Side-chain replacements in a minibinder against the putative isochorismatase family protein YaaI

A lone tyrosine stands among histidines and nonpolar side chains at a largely helical site on YaaI, a putative isochorismatase family protein from Steroidobacteraceae. A 70-residue minibinder was modelled against this site. All structures and binding outcomes described here were computed, and none was measured.

Target sequence: MAKRSKSATALLILDMISEYRYLHGERIVRSARKAAPNIARLRERAHAAGAPVIYVNDTAGKWESDQKSFIDRCMQPESRGREIVQQLAPTPEDYFMFKPMHSAFFGTPLHTLLQRLKIGKLIATGITSHQCVLFTAMDAHVREFELVIPSDCIGAGAAADTKHALYIFSHALMAKVTSSRQLRF

Starting binder sequence: MKELLDGMTEKEKVEFFEKEAKKILDKAKNAKSPESKMKALMEFIFLVFSFDLEIGEKGFKIYDKKYLGR

The predicted pose of the binder on its target:
Amino acid sequence: MAKRSKSATALLILDMISEYRYLHGERIVRSARKAAPNIARLRERAHAAGAPVIYVNDTAGKWESDQKSFIDRCMQPESRGREIVQQLAPTPEDYFMFKPMHSAFFGTPLHTLLQRLKIGKLIATGITSHQCVLFTAMDAHVREFELVIPSDCIGAGAAADTKHALYIFSHALMAKVTSSRQLRF
Amino acid sequence: MKELLDGMTEKEKVEFFEKEAKKILDKAKNAKSPESKMKALMEFIFLVFSFDLEIGEKGFKIYDKKYLGR
């Protein structure tokens, strides 16, 4: 039976809130800075369309249970990610959760939240293209979510890693790969 | 994979990649369980990252891949 109906869309923002002090963080933050304004504009469009915005974020190897403390730490002057957090700190209407592993679905309430919100389509953004974004996309695909990857809203420490991830999104995960400007909610 | 590719021309590498990619993607498409599908998708990731690929409007190219220990 064809499972075709109009599905609500959610915007996922993965791992953008960080100090970027981990291994390769200096290279990754450069790519994240390029993606951040595109993600910020896309978030504004998501809000205007009534689409949920969901942050799923690593803790950089620390056990975190307090969102505010975590974000405040990432805003400190010594944080490489300060400028990114200034653009992308969650608003009061956004959802936020921590994740223990690469995939946003692993060990998180993400799938339960998406079911409650009746989401069938995911726009996945953030870093890194070939790690957290890729593994989240694989889990979304296996769970039969429709997937969109705005190519100007992801990044990695090396451009080649993003190119490889984009190939996989298109050819193995049947995701729509497009620019954020061309994307419609 | 390194020894297999060392003697290939660029054309031969593209042909090898395309043949292996098709086999793995068919396995993923025909997988009977989510677990089998995920396993095949992981094989595809390994294949892709074993080659330097450039994706453009005219298709993709394979650049020389820097393998572990090269």

Residues numbered 130 and above belong to the target, and lower numbers to the binder. Initially, binder helix 3 made most of the contacts, with Met38, Met42 and Ile45 against target Met138, and Phe44, Val48 and Phe49 along the helix bearing His164, Tyr167 and Ile168. Each mutant was made from and compared with the reference, the best design up to that point.

(1) For the starting binder, F44L with I55T was predicted to hinder binding. Phe44, in helix 3, had rested on target Tyr167, Ile168 and Ala172, whereas Ile55, in helix 4, had no consistent contact. The mutant could not be placed reliably on the target. Loss of the aromatic ring may have mattered, but the replacements were not separated.

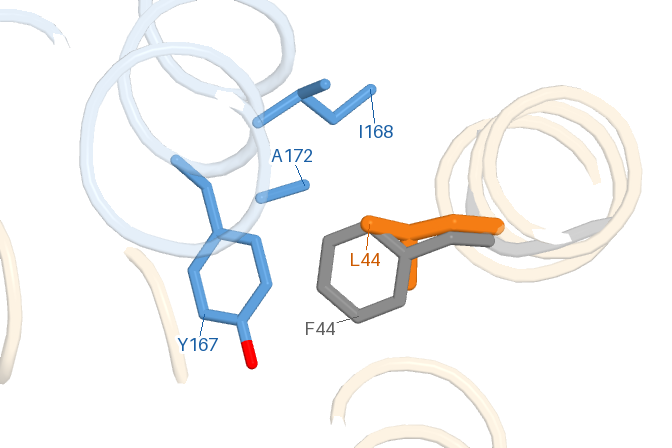
F44L beside target Tyr167, Ile168 and Ala172, with the old side chain in gray, the new one in orange and target residues in blue. These views use one predicted model apiece and draw its polar contacts as dashes; the discussion ignores those that don't recur across predictions.

(2) The pair S36E and F46D gave a large predicted gain in affinity. Neither helix 3 position made lasting contact with the target before or after, so direct contacts did not explain the result. The binder shifted on the target, perhaps an indirect effect of the added charges or the lost ring. This mutant became the reference.

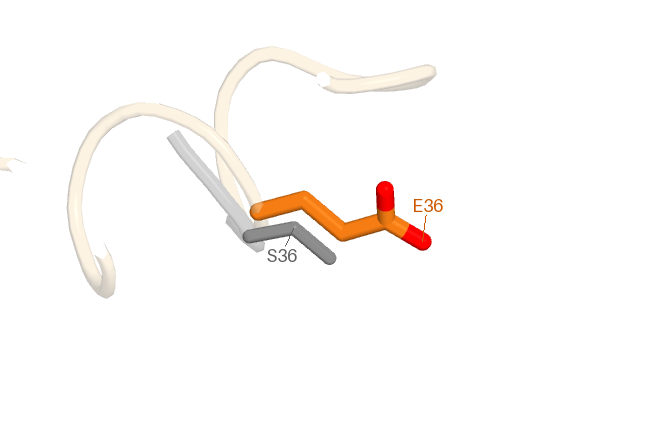
S36E, with no target residue near enough to be drawn.

(3) With D52N, affinity was expected to fall. Both aspartate and asparagine at this loop position only grazed target His164. The negative charge may have helped electrostatically or steadied the loop, but the contacts showed no cause.

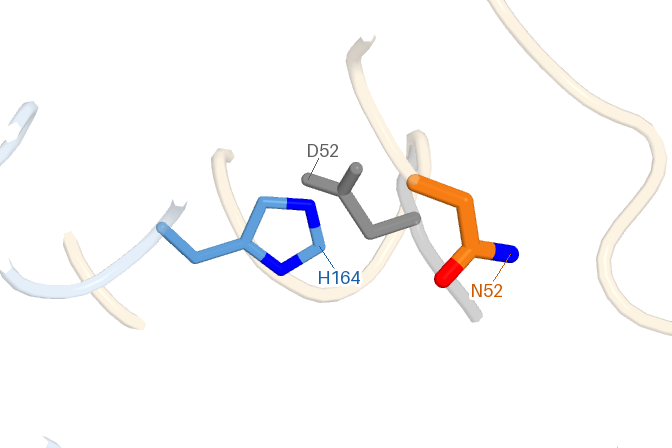
D52N beside target His164.

(4) Given M38K and S50N, the mutant was expected to fall short of the reference. Met38, in helix 3, had lain against target Met138, Asp139 and Val142. Lys38 kept Met138 and formed a salt bridge with Asp139, but lost Val142. Position 50, in the same helix, made no regular contact in either form. The binder moved and gained contacts through Leu41, Phe60 and Tyr63. A charge may have suited this mostly nonpolar patch poorly, although S50N could also have contributed.

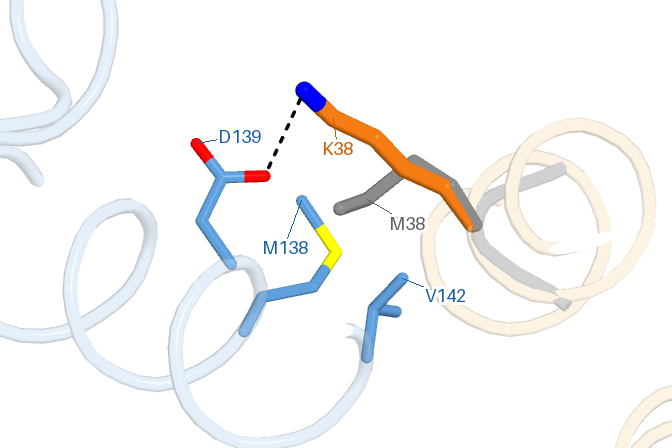
M38K beside target Met138, Asp139 and Val142.

(5) After I62Y, predicted binding stayed about level with the reference. Neither side chain at this helix 4 position engaged the target. Elsewhere, Leu25 and Tyr63 reached target His171 and Leu53 reached Ala160, while Phe17, Phe44 and Val48 left Tyr167. These changes may have offset one another, and the replacement was not kept.

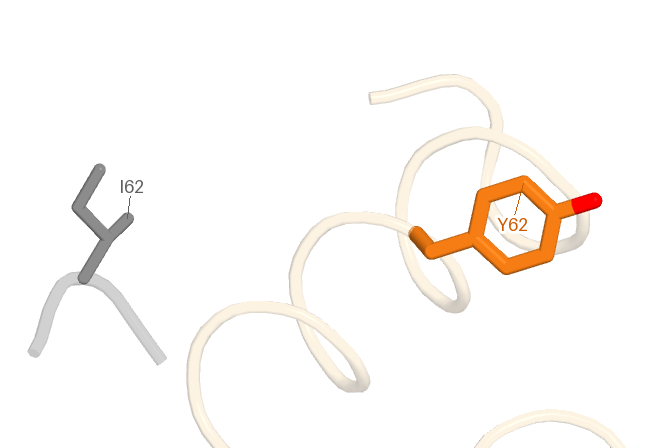
I62Y, with the old binder superposed on the new pose and no target residue within drawing range.

(6) The F49L mutant was predicted to bind less tightly than the reference. Phe49, in helix 3, had spanned target His130, His164 and Ile168. Leu49 retained only His164, and the binder changed position. The smaller side chain apparently could not cover the same surface.

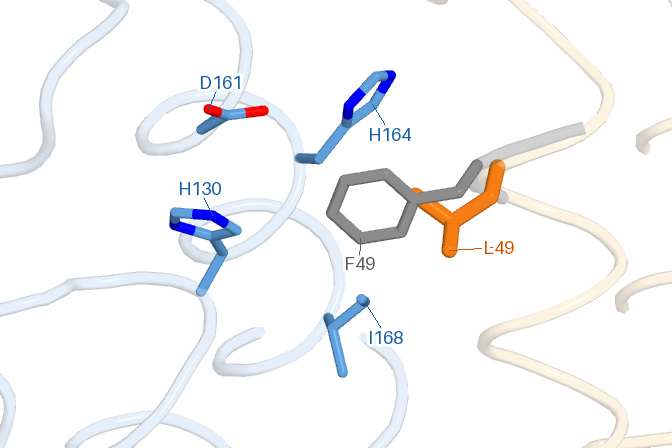
F49L beside target His130, Asp161, His164 and Ile168.

(7) For this binder, M38E was predicted to hinder binding severely. In place of the methionine's packing on target Met138, Asp139 and Val142, no dependable binding arrangement emerged. A carboxylate would be costly to bury here and could be repelled by Asp139. Together with the lysine mutant, this suggested a preference for an uncharged side chain.

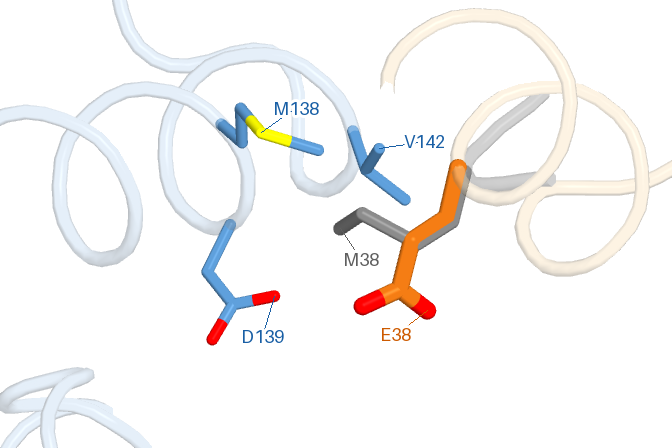
M38E beside target Met138, Asp139 and Val142.

(8) L53V produced a computed gain in affinity. Leu53, in helix 4, had made no persistent contact, whereas Val53 settled against target Lys163, His164 and Tyr167. Glu54 also formed a salt bridge with Lys163, and Phe60 reached Leu166 and Ser170. The shorter side chain may have let helix 4 approach more closely. This mutant became the reference.

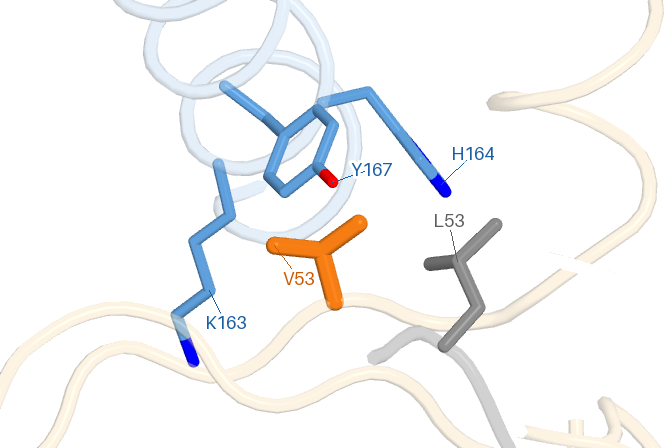
L53V beside target Lys163, His164 and Tyr167, with the old binder superposed on the new pose.

(9) With F17W, affinity was expected to fall sharply. Tryptophan at this helix 2 position touched target Tyr167, as phenylalanine had. However, the Phe51 backbone lost its hydrogen bond to His164, and Val53 came away from Lys163 and His164. The larger ring probably disturbed the seating of the loop and helix 4.

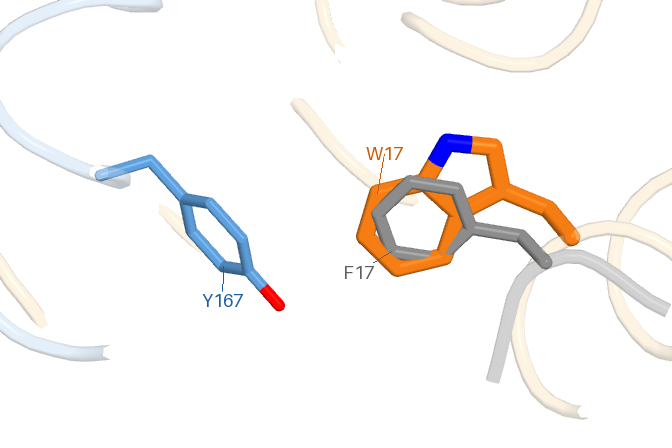
F17W beside target Tyr167.

(10) Given F51L, the mutant was expected to fall far short of the reference. Leu51 lacked the backbone hydrogen bond that Phe51 had made from the loop to target His164. Val53 also left Lys163 and Tyr167, and Ile55 left Lys163, although Leu41 gained Ala172. Since leucine has the same backbone groups, the ring presumably acted by holding the loop in shape.

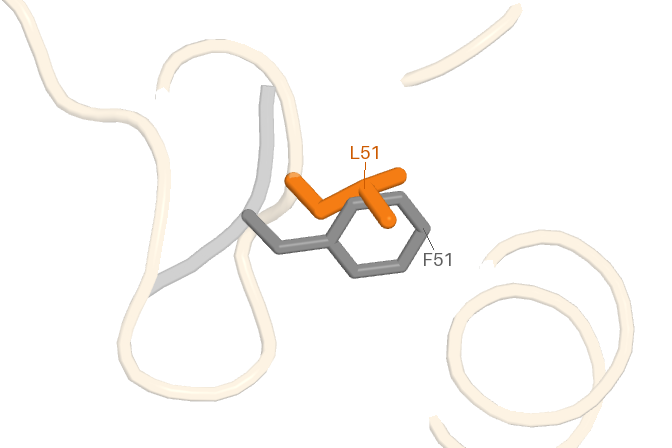
F51L, with no target residue close enough to be shown.

(11) After G56L, predicted binding increased greatly. Gly56, in helix 4, had offered no side chain, whereas Leu56 packed against target His164 and Tyr167. Leu25 gained His171, Leu41 gained Ala172 and Val53 gained Ala160, while Phe17, Phe44 and Val48 gave up Tyr167. Leucine probably filled a vacant space beside the target's rings, and it also favors a helix more than glycine does. This mutant became the reference.

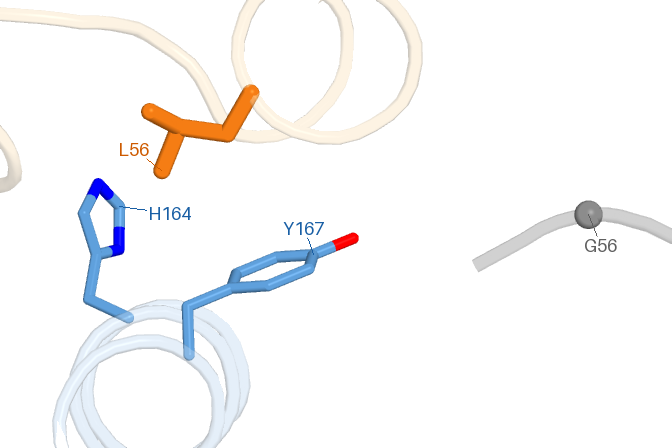
G56L beside target His164 and Tyr167, with the old binder superposed on the new pose.

(12) The V53D mutant was predicted to bind about as tightly as the reference. Asp53 exchanged the valine's packing on target Ala160 and Lys163 for a hydrogen bond to His164. Phe49 gained Asp161, and the Phe51 backbone bond to His164 disappeared. One hydrogen bond may have substituted for the other, and the position evidently tolerated a short side chain of either polarity. Valine was retained.

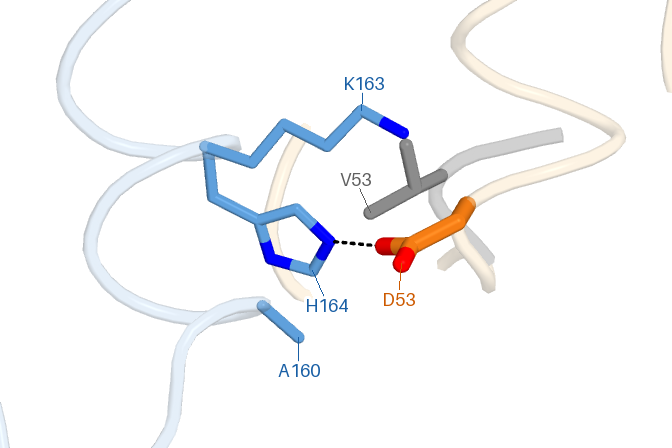
V53D beside target Ala160, Lys163 and His164.

(13) For this binder, F44H was predicted to be roughly binding-neutral. His44 preserved the phenylalanine's contacts with target Ile168 and Ala172, although Leu25 lost His171 and Pro34 lost Val142. A more polar flat ring seemed to serve equally well. Phenylalanine was retained.

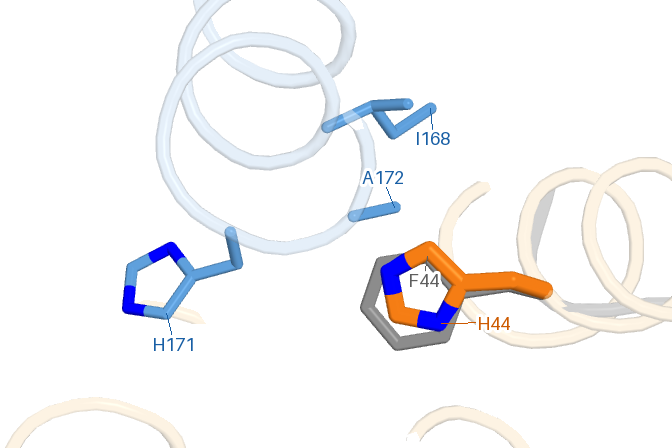
F44H beside target Ile168, His171 and Ala172.

(14) The reversion E36S made no real difference to computed affinity. Neither residue had a stable contact with the target. Glutamate was thus dispensable in this background, which pointed to F46D as the likelier source of the gain in mutant 2. Glu36 stayed in the reference.

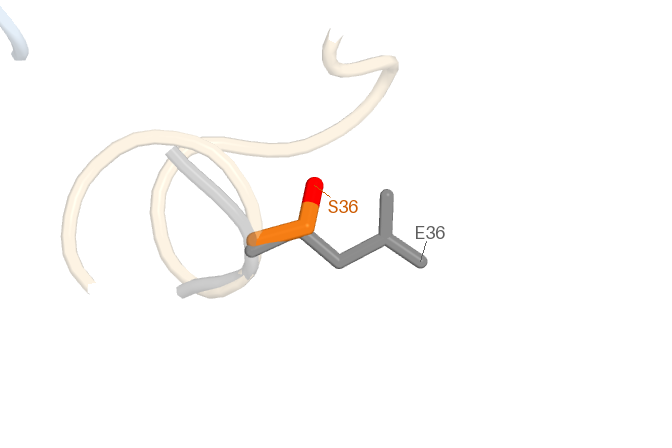
E36S, with no target residue in drawing range.

(15) With F49Y and D64L, affinity was expected to fall steeply. Tyr49 kept target His164 and Ile168 and hydrogen-bonded to the backbone of Asp161 and Ala165, but lost His130. In helix 4, Leu64 merely packed on His171, to which Asp64 had been hydrogen-bonded. Leu25 and Tyr63 also lost His171. Either replacement could have been responsible, and the new hydrogen bonds did not compensate.

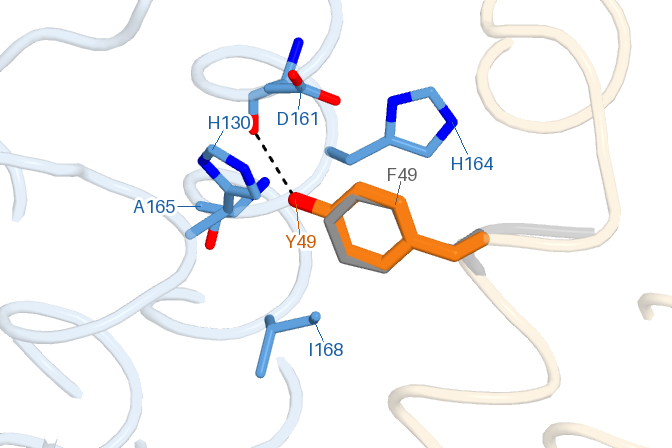
F49Y beside target His130, Asp161, His164, Ala165 and Ile168.

(16) Given F60R, the mutant was expected to bind more weakly than the reference. Arg60, in helix 4, lay against target Tyr167 and His171 as Phe60 had, and Phe17, Phe44 and Val48 returned to Tyr167. The additional contacts therefore brought no net benefit. A flexible, charged side chain may have fitted the target's rings less well than a rigid, nonpolar one.

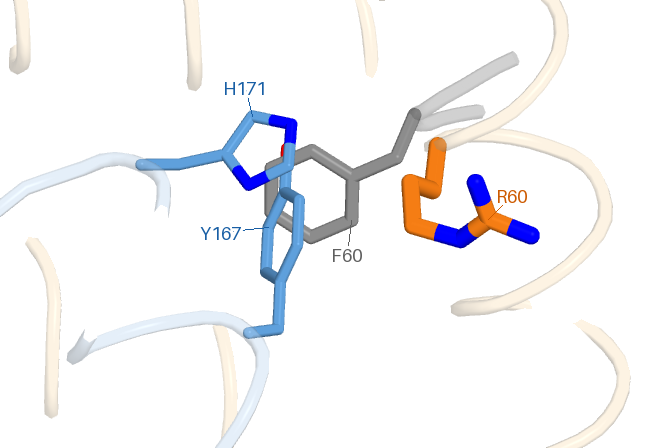
F60R beside target Tyr167 and His171.

(17) After F44T and D64F, predicted binding decreased markedly. Thr44 lost target Ile168 and only brushed Ala172. Phe64 replaced the hydrogen bond to His171 with packing, and Leu25 and Tyr63 again lost that histidine. The resemblance to mutant 15 suggested that Asp64 organized the contacts around His171, although the smaller residue at position 44 could also explain the loss.

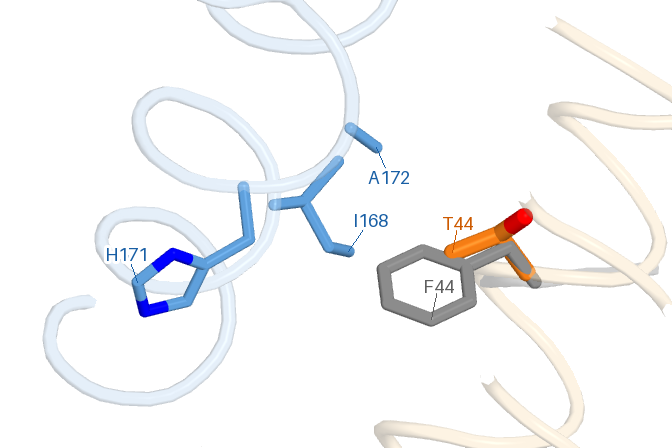
F44T beside target Ile168, His171 and Ala172.

(18) The F49L mutant, now made in the background containing Val53 and Leu56, was predicted to bind less tightly than the reference. Leucine again kept target His164 while losing His130 and Ile168, and a new contact between Val53 and His164 did not make up the difference. The repeated result supported a need for the reach of the phenyl ring.

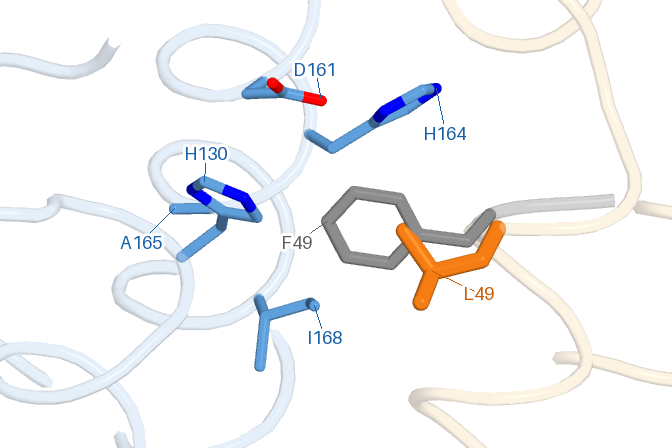
F49L beside target His130, Asp161, His164, Ala165 and Ile168.

The best design overall was mutant 11, carrying S36E, F46D, L53V and G56L. It was predicted to bind far better than the starting binder, and its interface was modelled with confidence.

Final binder sequence: MKELLDGMTEKEKVEFFEKEAKKILDKAKNAKSPEEKMKALMEFIDLVFSFDVEILEKGFKIYDKKYLGR

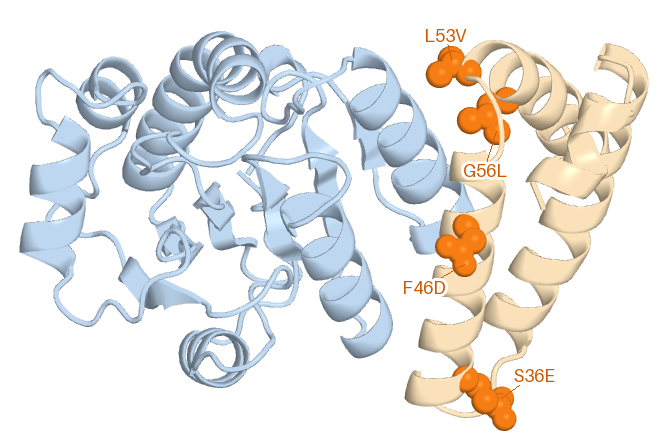
The final complex, with the target in pale blue, the binder in pale orange and side chains that differ from the start as orange spheres.

The predictions favored a mainly nonpolar helix 3 face, with Met38, Leu41, Met42, Ile45 and Val48 covering the target surface from Leu134, Met138 and Val142 to Ile168 and Leu173. Of these positions only 38 was varied, and methionine fared better than either charge. Position 49 did best with phenylalanine spanning His130, His164 and Ile168, and position 44 accepted either phenylalanine or histidine. Along the target helix bearing Tyr167, the models favored a short side chain at 53, leucine at 56, phenylalanine at 60 and, less certainly, aspartate at 64 to hydrogen-bond with His171. Phe51 appeared to support the loop, and Asp52 and probably Asp46 helped with little or no direct contact. The predictions argued against charge at 38 or 60, leucine at 49 or 51, tryptophan at 17 and, on evidence from paired replacements only, non-aromatic residues at 44 or hydrophobic ones at 64.